# Mutating an antibody Fv against a Flavobacterium DUF3892 protein

The target was a DUF3892 domain-containing protein from Flavobacterium, possibly a single domain of it. Its modelled binding site consisted mainly of strands and loops, with several aromatic side chains.

Target sequence: MTTHYYITGVWKDNQGRITDVMLHTVNNNGTFQTRGKKNNKKDVIKLIKNGKVIKTLVWDYPGWNLGAVVTYETINNEEYLRSVKDASTKNNLDNSLQMECFLD

Starting Fv: VH: QVQLVQSGAEVKKPGASVKVSCKASGYTFFRFIYHWVRQAPGQGLEWMGYIAPLKNQTKYAQNFQDRVTMTRDTSISTAYMELSRLRSDDTAVYYCAREELFVFPPIGMDYWGQGTTVTVSS VL: DIVMSQSPSSLSASVGDRVTITCKSSQSLYDNLFGVNKLAWYQQKPGKSPKLLIYWASTRESGVPDRFSGSGSGTDFTLTISSLQPEDFATYYCQQSKGPLTFGQGTKLEIK

Predicted complex (target, then binder):
Amino acid sequence: MTTHYYITGVWKDNQGRITDVMLHTVNNNGTFQTRGKKNNKKDVIKLIKNGKVIKTLVWDYPGWNLGAVVTYETINNEEYLRSVKDASTKNNLDNSLQMECFLD
Amino acid sequence: QVQLVQSGAEVKKPGASVKVSCKASGYTFFRFIYHWVRQAPGQGLEWMGYIAPLKNQTKYAQNFQDRVTMTRDTSISTAYMELSRLRSDDTAVYYCAREELFVFPPIGMDYWGQGTTVTVSS
Amino acid sequence: DIVMSQSPSSLSASVGDRVTITCKSSQSLYDNLFGVNKLAWYQQKPGKSPKLLIYWASTRESGVPDRFSGSGSGTDFTLTISSLQPEDFATYYCQQSKGPLTFGQGTKLEIK
């Protein structure tokens, strides 16, 4: 199915856990919003639970390349963002989406 | 209010180096990449390269690959361009310009510094 | 590197005229992933820094007057000023971002 959102980067806390992502909406006509918005992890997971398709974009100036499908896992009643590539290729003990981190 | 303020004019001798600064204010420094573009007197625009402060990533135009270094100081929201082994034909106005990192596809350089004149004379 | 060629190199025109500047690239600027042409136009007035006018070949930057328009695709692009104003005296540059950035050589517009 069509992609609903793209993620271009993440924010992490001092323990390395993702707190927020930079999220871009895909418009009805198949184009997507050029300016992303900071969205907290909980809201992003809610979008996934509601059937939204979210993918990452990988930095490759002067542009971005398609990355991986974003999913979540629940461990000890806490929810974590992950990419399908992380889940399918190898054990990732931090259970984190692997993306560029903002220092903001 | 968005600002990109560059350091003042420089006069250099051939063989020297110059380091130009570009201080950003009024917006989040890491949401942008910073290009350096120069313009020799009476000539067009020449792209030199960029720095992406987020990961200290750079890419240089081939003509400048062995003489240019672009850096940044995140604590003061400032980008730098250093050009070494100066020649008389490096005399130009040097501009920094920002480009929004998370606009997809890329738009271009939406805000430019005022320019820094570098004169290389014997 | 992608070579950008502008024409004409200079031109003179009167207030109210329709002005057309062309830009040709040595390779297609169309990006299949995003469905846009990676071509921008800049205006530079004497003694001033360049100003972004048009991006993605045809999208006006915020604050740019409606008389400025961009068109074209692939390798051939056009900047049009529909009714020239005295403040449009400037040099205009095209710039590609499909690869390492390059500019056209510029078109100097003089107003009679």
């Amino acid at each position: 199915m069509t992609t609903h959102y793209y993620i271009t980067g993440v924010w992490k806390d001092n323990q390395g856990r993702i707190t927020d992502v930079m999220l871009h909406t895909v418009n009805n006509n198949g184009t997507f919003q050029t300016r992303g918005k900071k969205n907290n992890k909980k809201d992003v997971i809610k979008l996934i639970k509601n059937g939204k398709v979210i993918k990452t974009l990988v930095w490759d100036y002067p542009g971005w390349n398609l990355g991986a499908v974003v999913t979540y896992e629940t461990i000890n009643n806490e929810e974590y963002l992950r990419s399908v590539k992380d889940a399918s290729t190898k054990n990732n003990l931090d259970n984190s989406l692997q993306m560029e981190c903002f220092l903001d | 209010q968005v600002q990109l303020v560059q350091s003042g004019a420089e006069v250099k001798k051939p063989g020297a180096s110059v380091k130009v600064s570009c201080k950003a204010s009024g917006y989040t420094f890491f949401r942008f990449i910073y290009h350096w573009v120069r313009q020799a007197p009476g000539q067009g625009l020449e792209w030199m390269g960029y720095i992406a402060p987020l990961k200290n990533q750079t890419k240089y135009a081939q003509n400048f690959q062995d003489r240019v270094t672009m850096t940044r100081d995140t604590s003061i929201s400032t980008a730098y361009m250093e050009l070494s082994r100066l020649r008389s034909d490096d005399t130009a106005v040097y501009y920094c310009a920002r480009e929004e990192l998370f606009v997809f596809p890329p738009i271009g350089m939406d805000y430019w510094g005022q320019g820094t004149t570098v004169t290389v004379s014997s | 590197d992608i070579v950008m060629s502008q024409s004409p190199s200079s031109l003179s025109a009167s207030v109210g005229d329709r002005v057309t500047i062309t830009c040709k690239s040595s390779q297609s600027l169309y990006d299949n992933l995003f469905g846009v042409n990676k071509l921008a136009w800049y205006q530079q007035k004497p003694g001033k820094s360049p100003k972004l006018l048009i991006y993605w070949a045809s999208t006006r930057e915020s604050g740019v007057p409606d008389r400025f328009s961009g068109s074209g695709s692939g390798t051939d692009f056009t900047l049009t000023i529909s009714s020239l104003q005295p403040e449009d005296f400037a040099t205009y540059y095209c710039q590609q971002s499909k690869g390492p950035l390059t500019f056209g050589q510029g078109t100097k517009l003089e107003i009679k």

Every structure and binding outcome described here was predicted by computation, and none was measured. Numbering is sequential along each chain. Antibody residues are marked VH or VL, and unmarked residues belong to the target.

## The light-chain loops

The first design combined VL K38A in CDR-L1 with VL L101I in CDR-L3. The lysine had grazed P62 and G63, and the leucine Y61. This Fv was predicted to engage the target about as tightly as the starting design, which remained the current lead. Alanine made no lasting contact, while isoleucine still brushed Y61. Elsewhere, VH H35 and VH E99 lost hydrogen bonds to Y61, perhaps offset by a new backbone bond between VH F102 and G36.

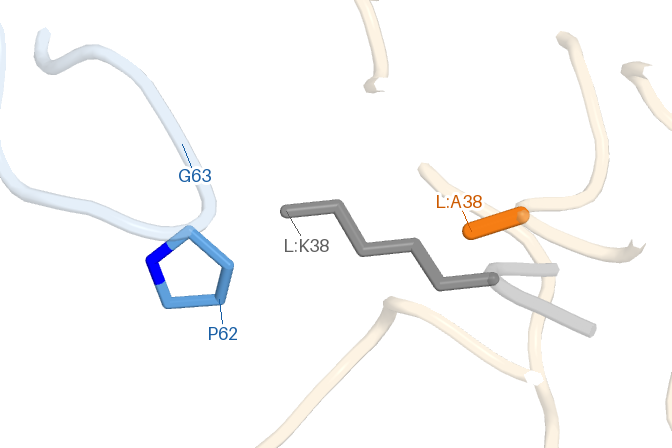
VL K38A beside target P62 and G63, with the old side chain gray, the new one orange and target residues blue. These views use one predicted model apiece and draw its polar contacts as dashes; the text goes by what most predictions agree on, which may be fewer bonds.

VL F34L changed a CDR-L1 phenylalanine that lay against F32 and W64. Predicted affinity rose, and this became the current lead. Leucine kept the F32 contact but gave up W64, and the VH F102 backbone hydrogen-bonded to G36. The smaller side chain may have let CDR-H3 settle more comfortably, although that bond had also appeared in the previous design without a net gain.

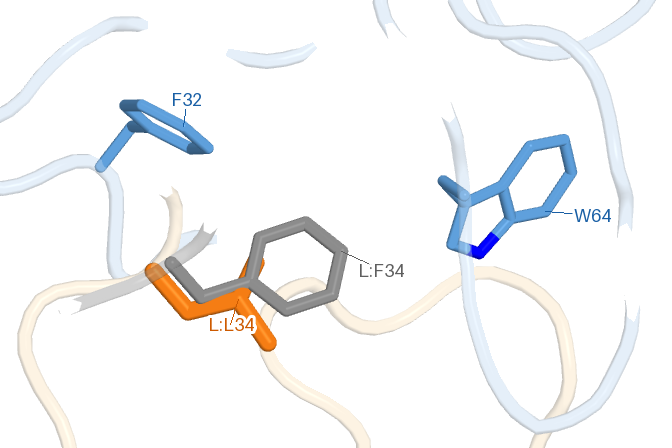
VL F34L with target F32 and W64.

## The tip of CDR-H3

VH F104L altered a residue nestled among H24, F32, L57 and W64, its backbone hydrogen-bonded to that of T34. The variant was predicted to perform far better than the current lead and replaced it. Leucine preserved all these contacts. Meanwhile VH Y50 gained a hydrogen bond to W59, VH K59 met Y61 and VH P105 met F32. A flexible aliphatic group probably fitted this largely aromatic pocket better than a rigid ring.

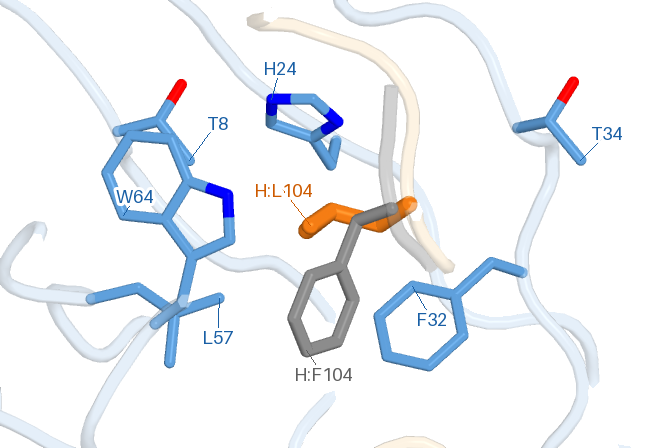
VH F104L among target T8, H24, F32, T34, L57 and W64.

Next door, VH V103I enlarged a valine resting on T34 and R35. The computed verdict was neutral, so valine stayed. Isoleucine retained R35 but not T34, and VH R31 gained a hydrogen bond to the G36 backbone. The extra carbon seemed to redistribute contacts without improving the fit.

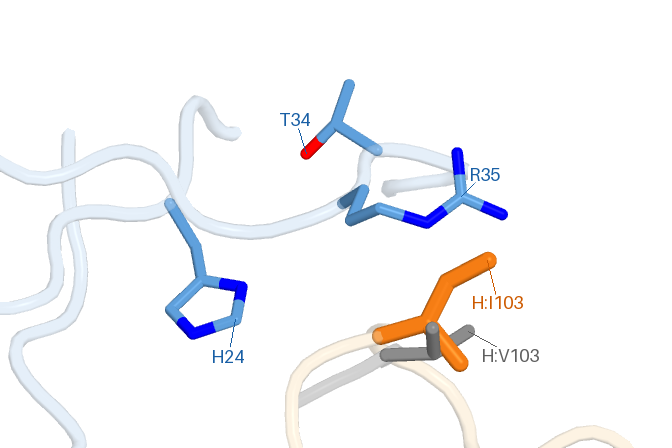
VH V103I with target H24, T34 and R35.

## CDR-H2 beside target W59

VH Q57L replaced a glutamine that hydrogen-bonded to W59. Modelled binding was essentially unchanged, and the current lead stood. Leucine only skimmed W59, suggesting that the hydrogen bond had been worth little, as often happens when water can serve as an alternative partner.

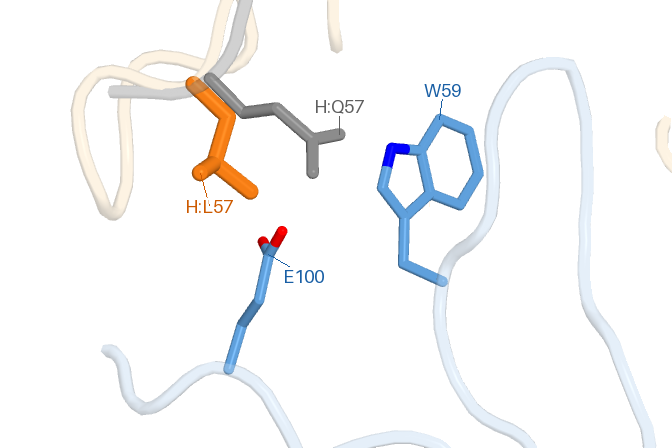
VH Q57L near target W59 and E100.

The next design paired VH K55M with VH Q57V, replacing a lysine touching L97 and the same glutamine. It was expected to engage the target about as tightly as the current lead and was set aside. Methionine reached both W59 and L97, whereas valine made no steady contact. Added nonpolar contact may have balanced the lost bond, or neither mattered much.

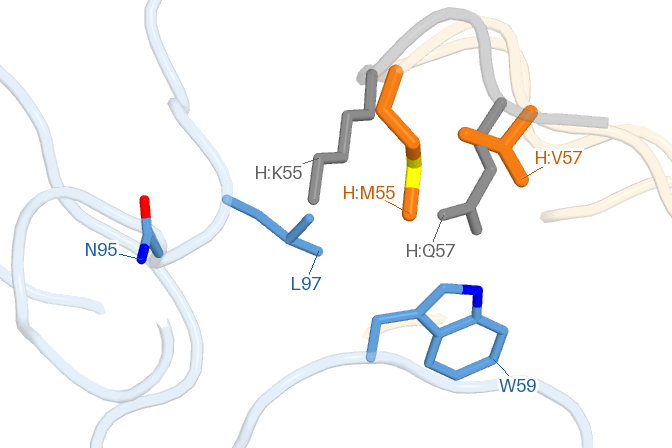
VH K55M and VH Q57V with target W59, N95 and L97.

## Across the heavy-chain loops

VH F30Y in CDR-H1 came with VH E100T in CDR-H3. The phenylalanine had leaned on target E100, and the glutamate had formed a salt bridge with R35. The pair was predicted to perform far worse than the current lead and was dropped. Tyrosine hydrogen-bonded to D104, threonine had no stable partner, and VH Q57 lost its bond to W59. Removing the charge opposite R35 was a plausible cause, but neither mutation was tested alone.

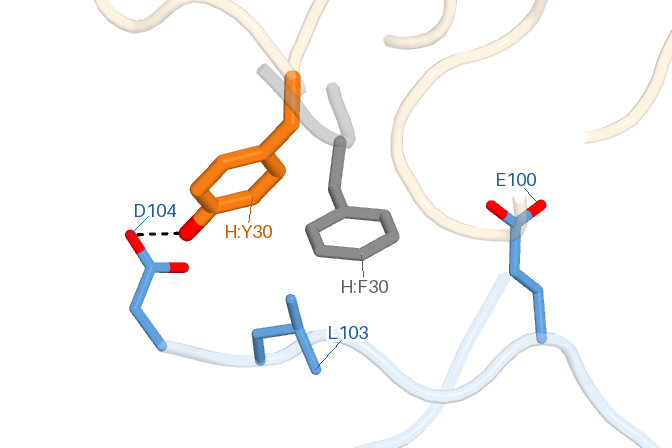
VH F30Y near target E100, L103 and D104.

VH F102Y added a hydroxyl to a CDR-H3 ring contacting T8, M22, W64, L97 and M99. The predicted binding verdict was neutral, and phenylalanine was retained. Tyrosine kept T8, M22, W64 and the backbone bond to G36, exchanging L97 and M99 for target F102. This surface apparently accommodated either aromatic ring.

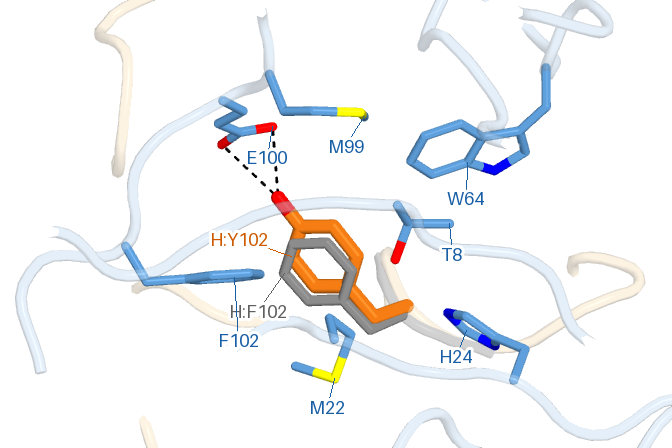
VH F102Y amid target T8, M22, H24, W64, M99, E100 and F102.

In CDR-H1, VH R31N shortened an arginine that only brushed M99. Computed binding was about level with the current lead, which was kept. Asparagine's contact was equally faint, so the positive charge probably contributed little here.

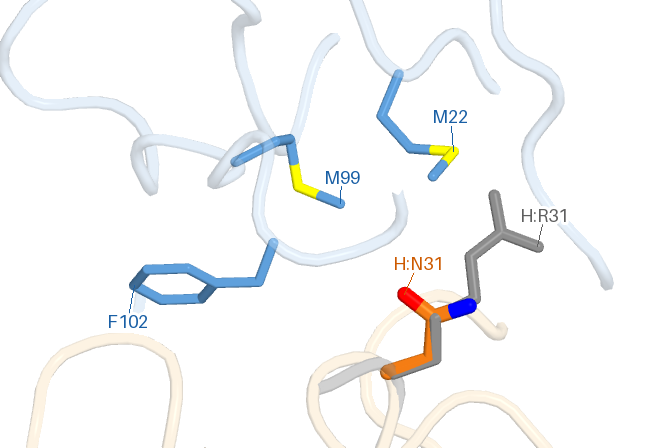
VH R31N near target M22, M99 and F102.

VH A52L and VH K55I were introduced together in CDR-H2. Alanine had lacked a steady contact, and lysine had touched L97. The resulting Fv was predicted to engage the target more tightly and became the current lead. Leucine reached W59 and isoleucine maintained the L97 contact, although VH Y50 lost its hydrogen bond to W59. Better coverage of this hydrophobic patch likely helped, with the credit belonging to the pair.

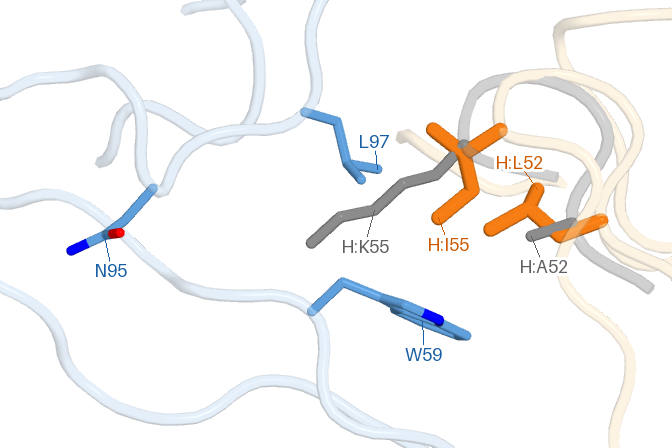
VH A52L and VH K55I with target W59, N95 and L97.

VH R31N was then combined with VH L104D. The arginine now rested on M99, while the leucine occupied the pocket of H24, F32, L57 and W64. Predicted affinity fell sharply, and neither mutation was kept. Asparagine made no steady contact. Aspartate still touched L57 and W64 but lost H24, F32 and the backbone bond to T34. Since VH R31N alone had been neutral in the previous lead, placing a charge in this nonpolar pocket was the likelier cause.

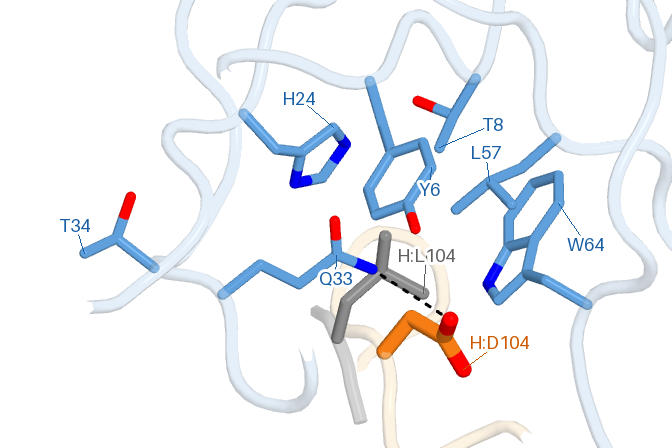
VH L104D among target Y6, T8, H24, Q33, T34, L57 and W64.

VH F30L removed a CDR-H1 ring that now lay against target F102. The variant was computed to perform on par with the current lead and was not adopted. Leucine contacted target E100 instead. This position changed partners between models, suggesting a loosely specified contact.

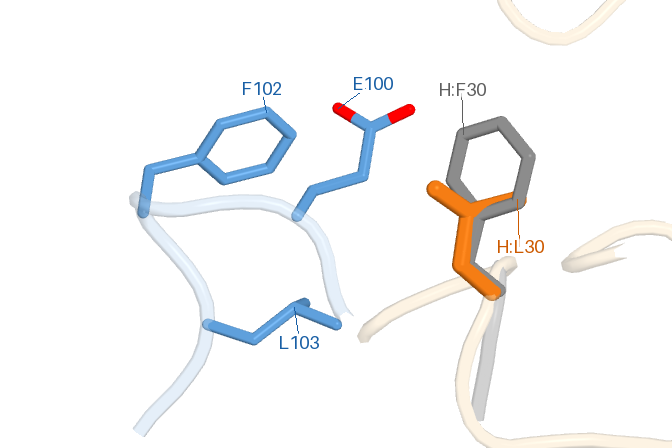
VH F30L beside target E100, F102 and L103.

VH V103I was tried again in the newer lead, where valine still touched T34 and R35. The modelled verdict was neutral, leaving valine in place. Isoleucine again kept only R35, while VH Y50 regained its bond to W59. Extra bulk appeared to offer nothing in either background.

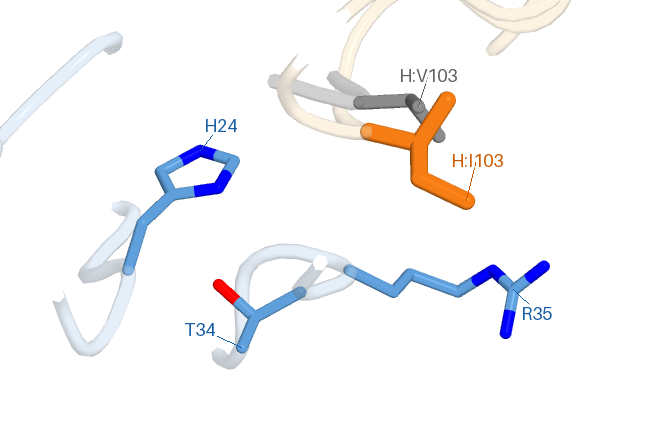
VH V103I beside target H24, T34 and R35.

## Around the target's W59 to L66 segment

VH Y50K replaced a CDR-H2 tyrosine lying against Y61. Predicted binding weakened relative to the current lead, so tyrosine stayed. Lysine still reached Y61, but the framework residue VH W47 no longer did. A flexible, charged chain probably supported the target's ring less well than a broad aromatic face.

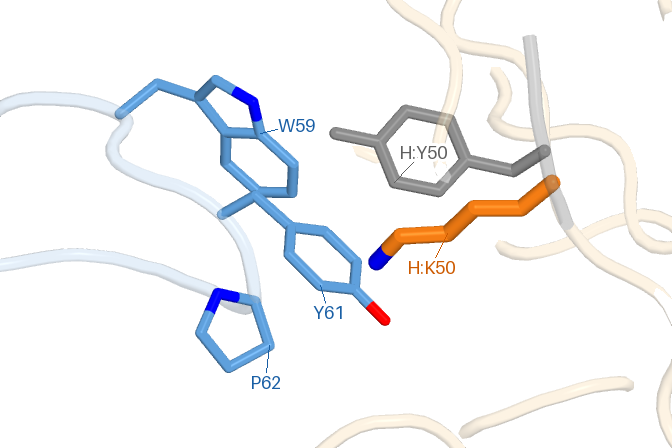
VH Y50K with target W59, Y61 and P62.

VH F102R was paired with VL L33W in CDR-L1. The phenylalanine had contacted T8, M22, L97 and M99, and the leucine N65 and L66. This Fv was predicted to engage the target far less tightly than the current lead and was discarded. The antibody shifted on the target. Arginine touched only M99 and target F102 and lost the backbone bond to G36, while tryptophan added L57 and a backbone bond to F32. Charge on a hydrophobic surface, the tryptophan's bulk, or both could have been responsible.

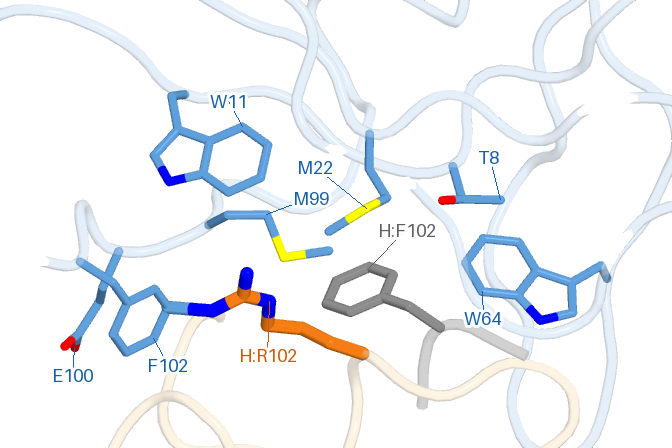
VH F102R amid target T8, W11, M22, W64, M99, E100 and F102.

## The interface as a whole

The best design carried VL F34L, VH F104L, VH A52L and VH K55I, and its predicted binding was far better than that of the starting Fv.

Final Fv: VH: QVQLVQSGAEVKKPGASVKVSCKASGYTFFRFIYHWVRQAPGQGLEWMGYILPLINQTKYAQNFQDRVTMTRDTSISTAYMELSRLRSDDTAVYYCAREELFVLPPIGMDYWGQGTTVTVSS VL: DIVMSQSPSSLSASVGDRVTITCKSSQSLYDNLLGVNKLAWYQQKPGKSPKLLIYWASTRESGVPDRFSGSGSGTDFTLTISSLQPEDFATYYCQQSKGPLTFGQGTKLEIK

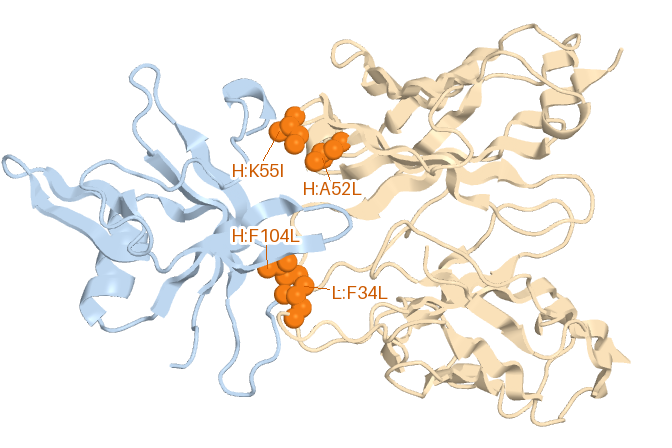
The final complex, with the target pale blue, the binder pale orange and side chains that differ from the start as orange spheres.

The predictions favored a largely hydrophobic interface centered on CDR-H3. Leucine suited the pocket at VH 104, and phenylalanine or tyrosine suited VH 102, with these positions making backbone bonds to T34 and G36, respectively. Around them, the models preferred leucine at VL 34 against F32, leucine and isoleucine together at VH 52 and VH 55 over W59 and L97, and tyrosine at VH 50 against Y61. Glutamate at VH 100 was probably worth keeping opposite R35. VH 30, VH 31, VH 57 and VH 103 tolerated their single substitutions without gain.

The predictions argued chiefly against putting charge into the nonpolar contacts: lysine at VH 50 and, on the evidence of paired mutations, aspartate at VH 104 and possibly arginine at VH 102.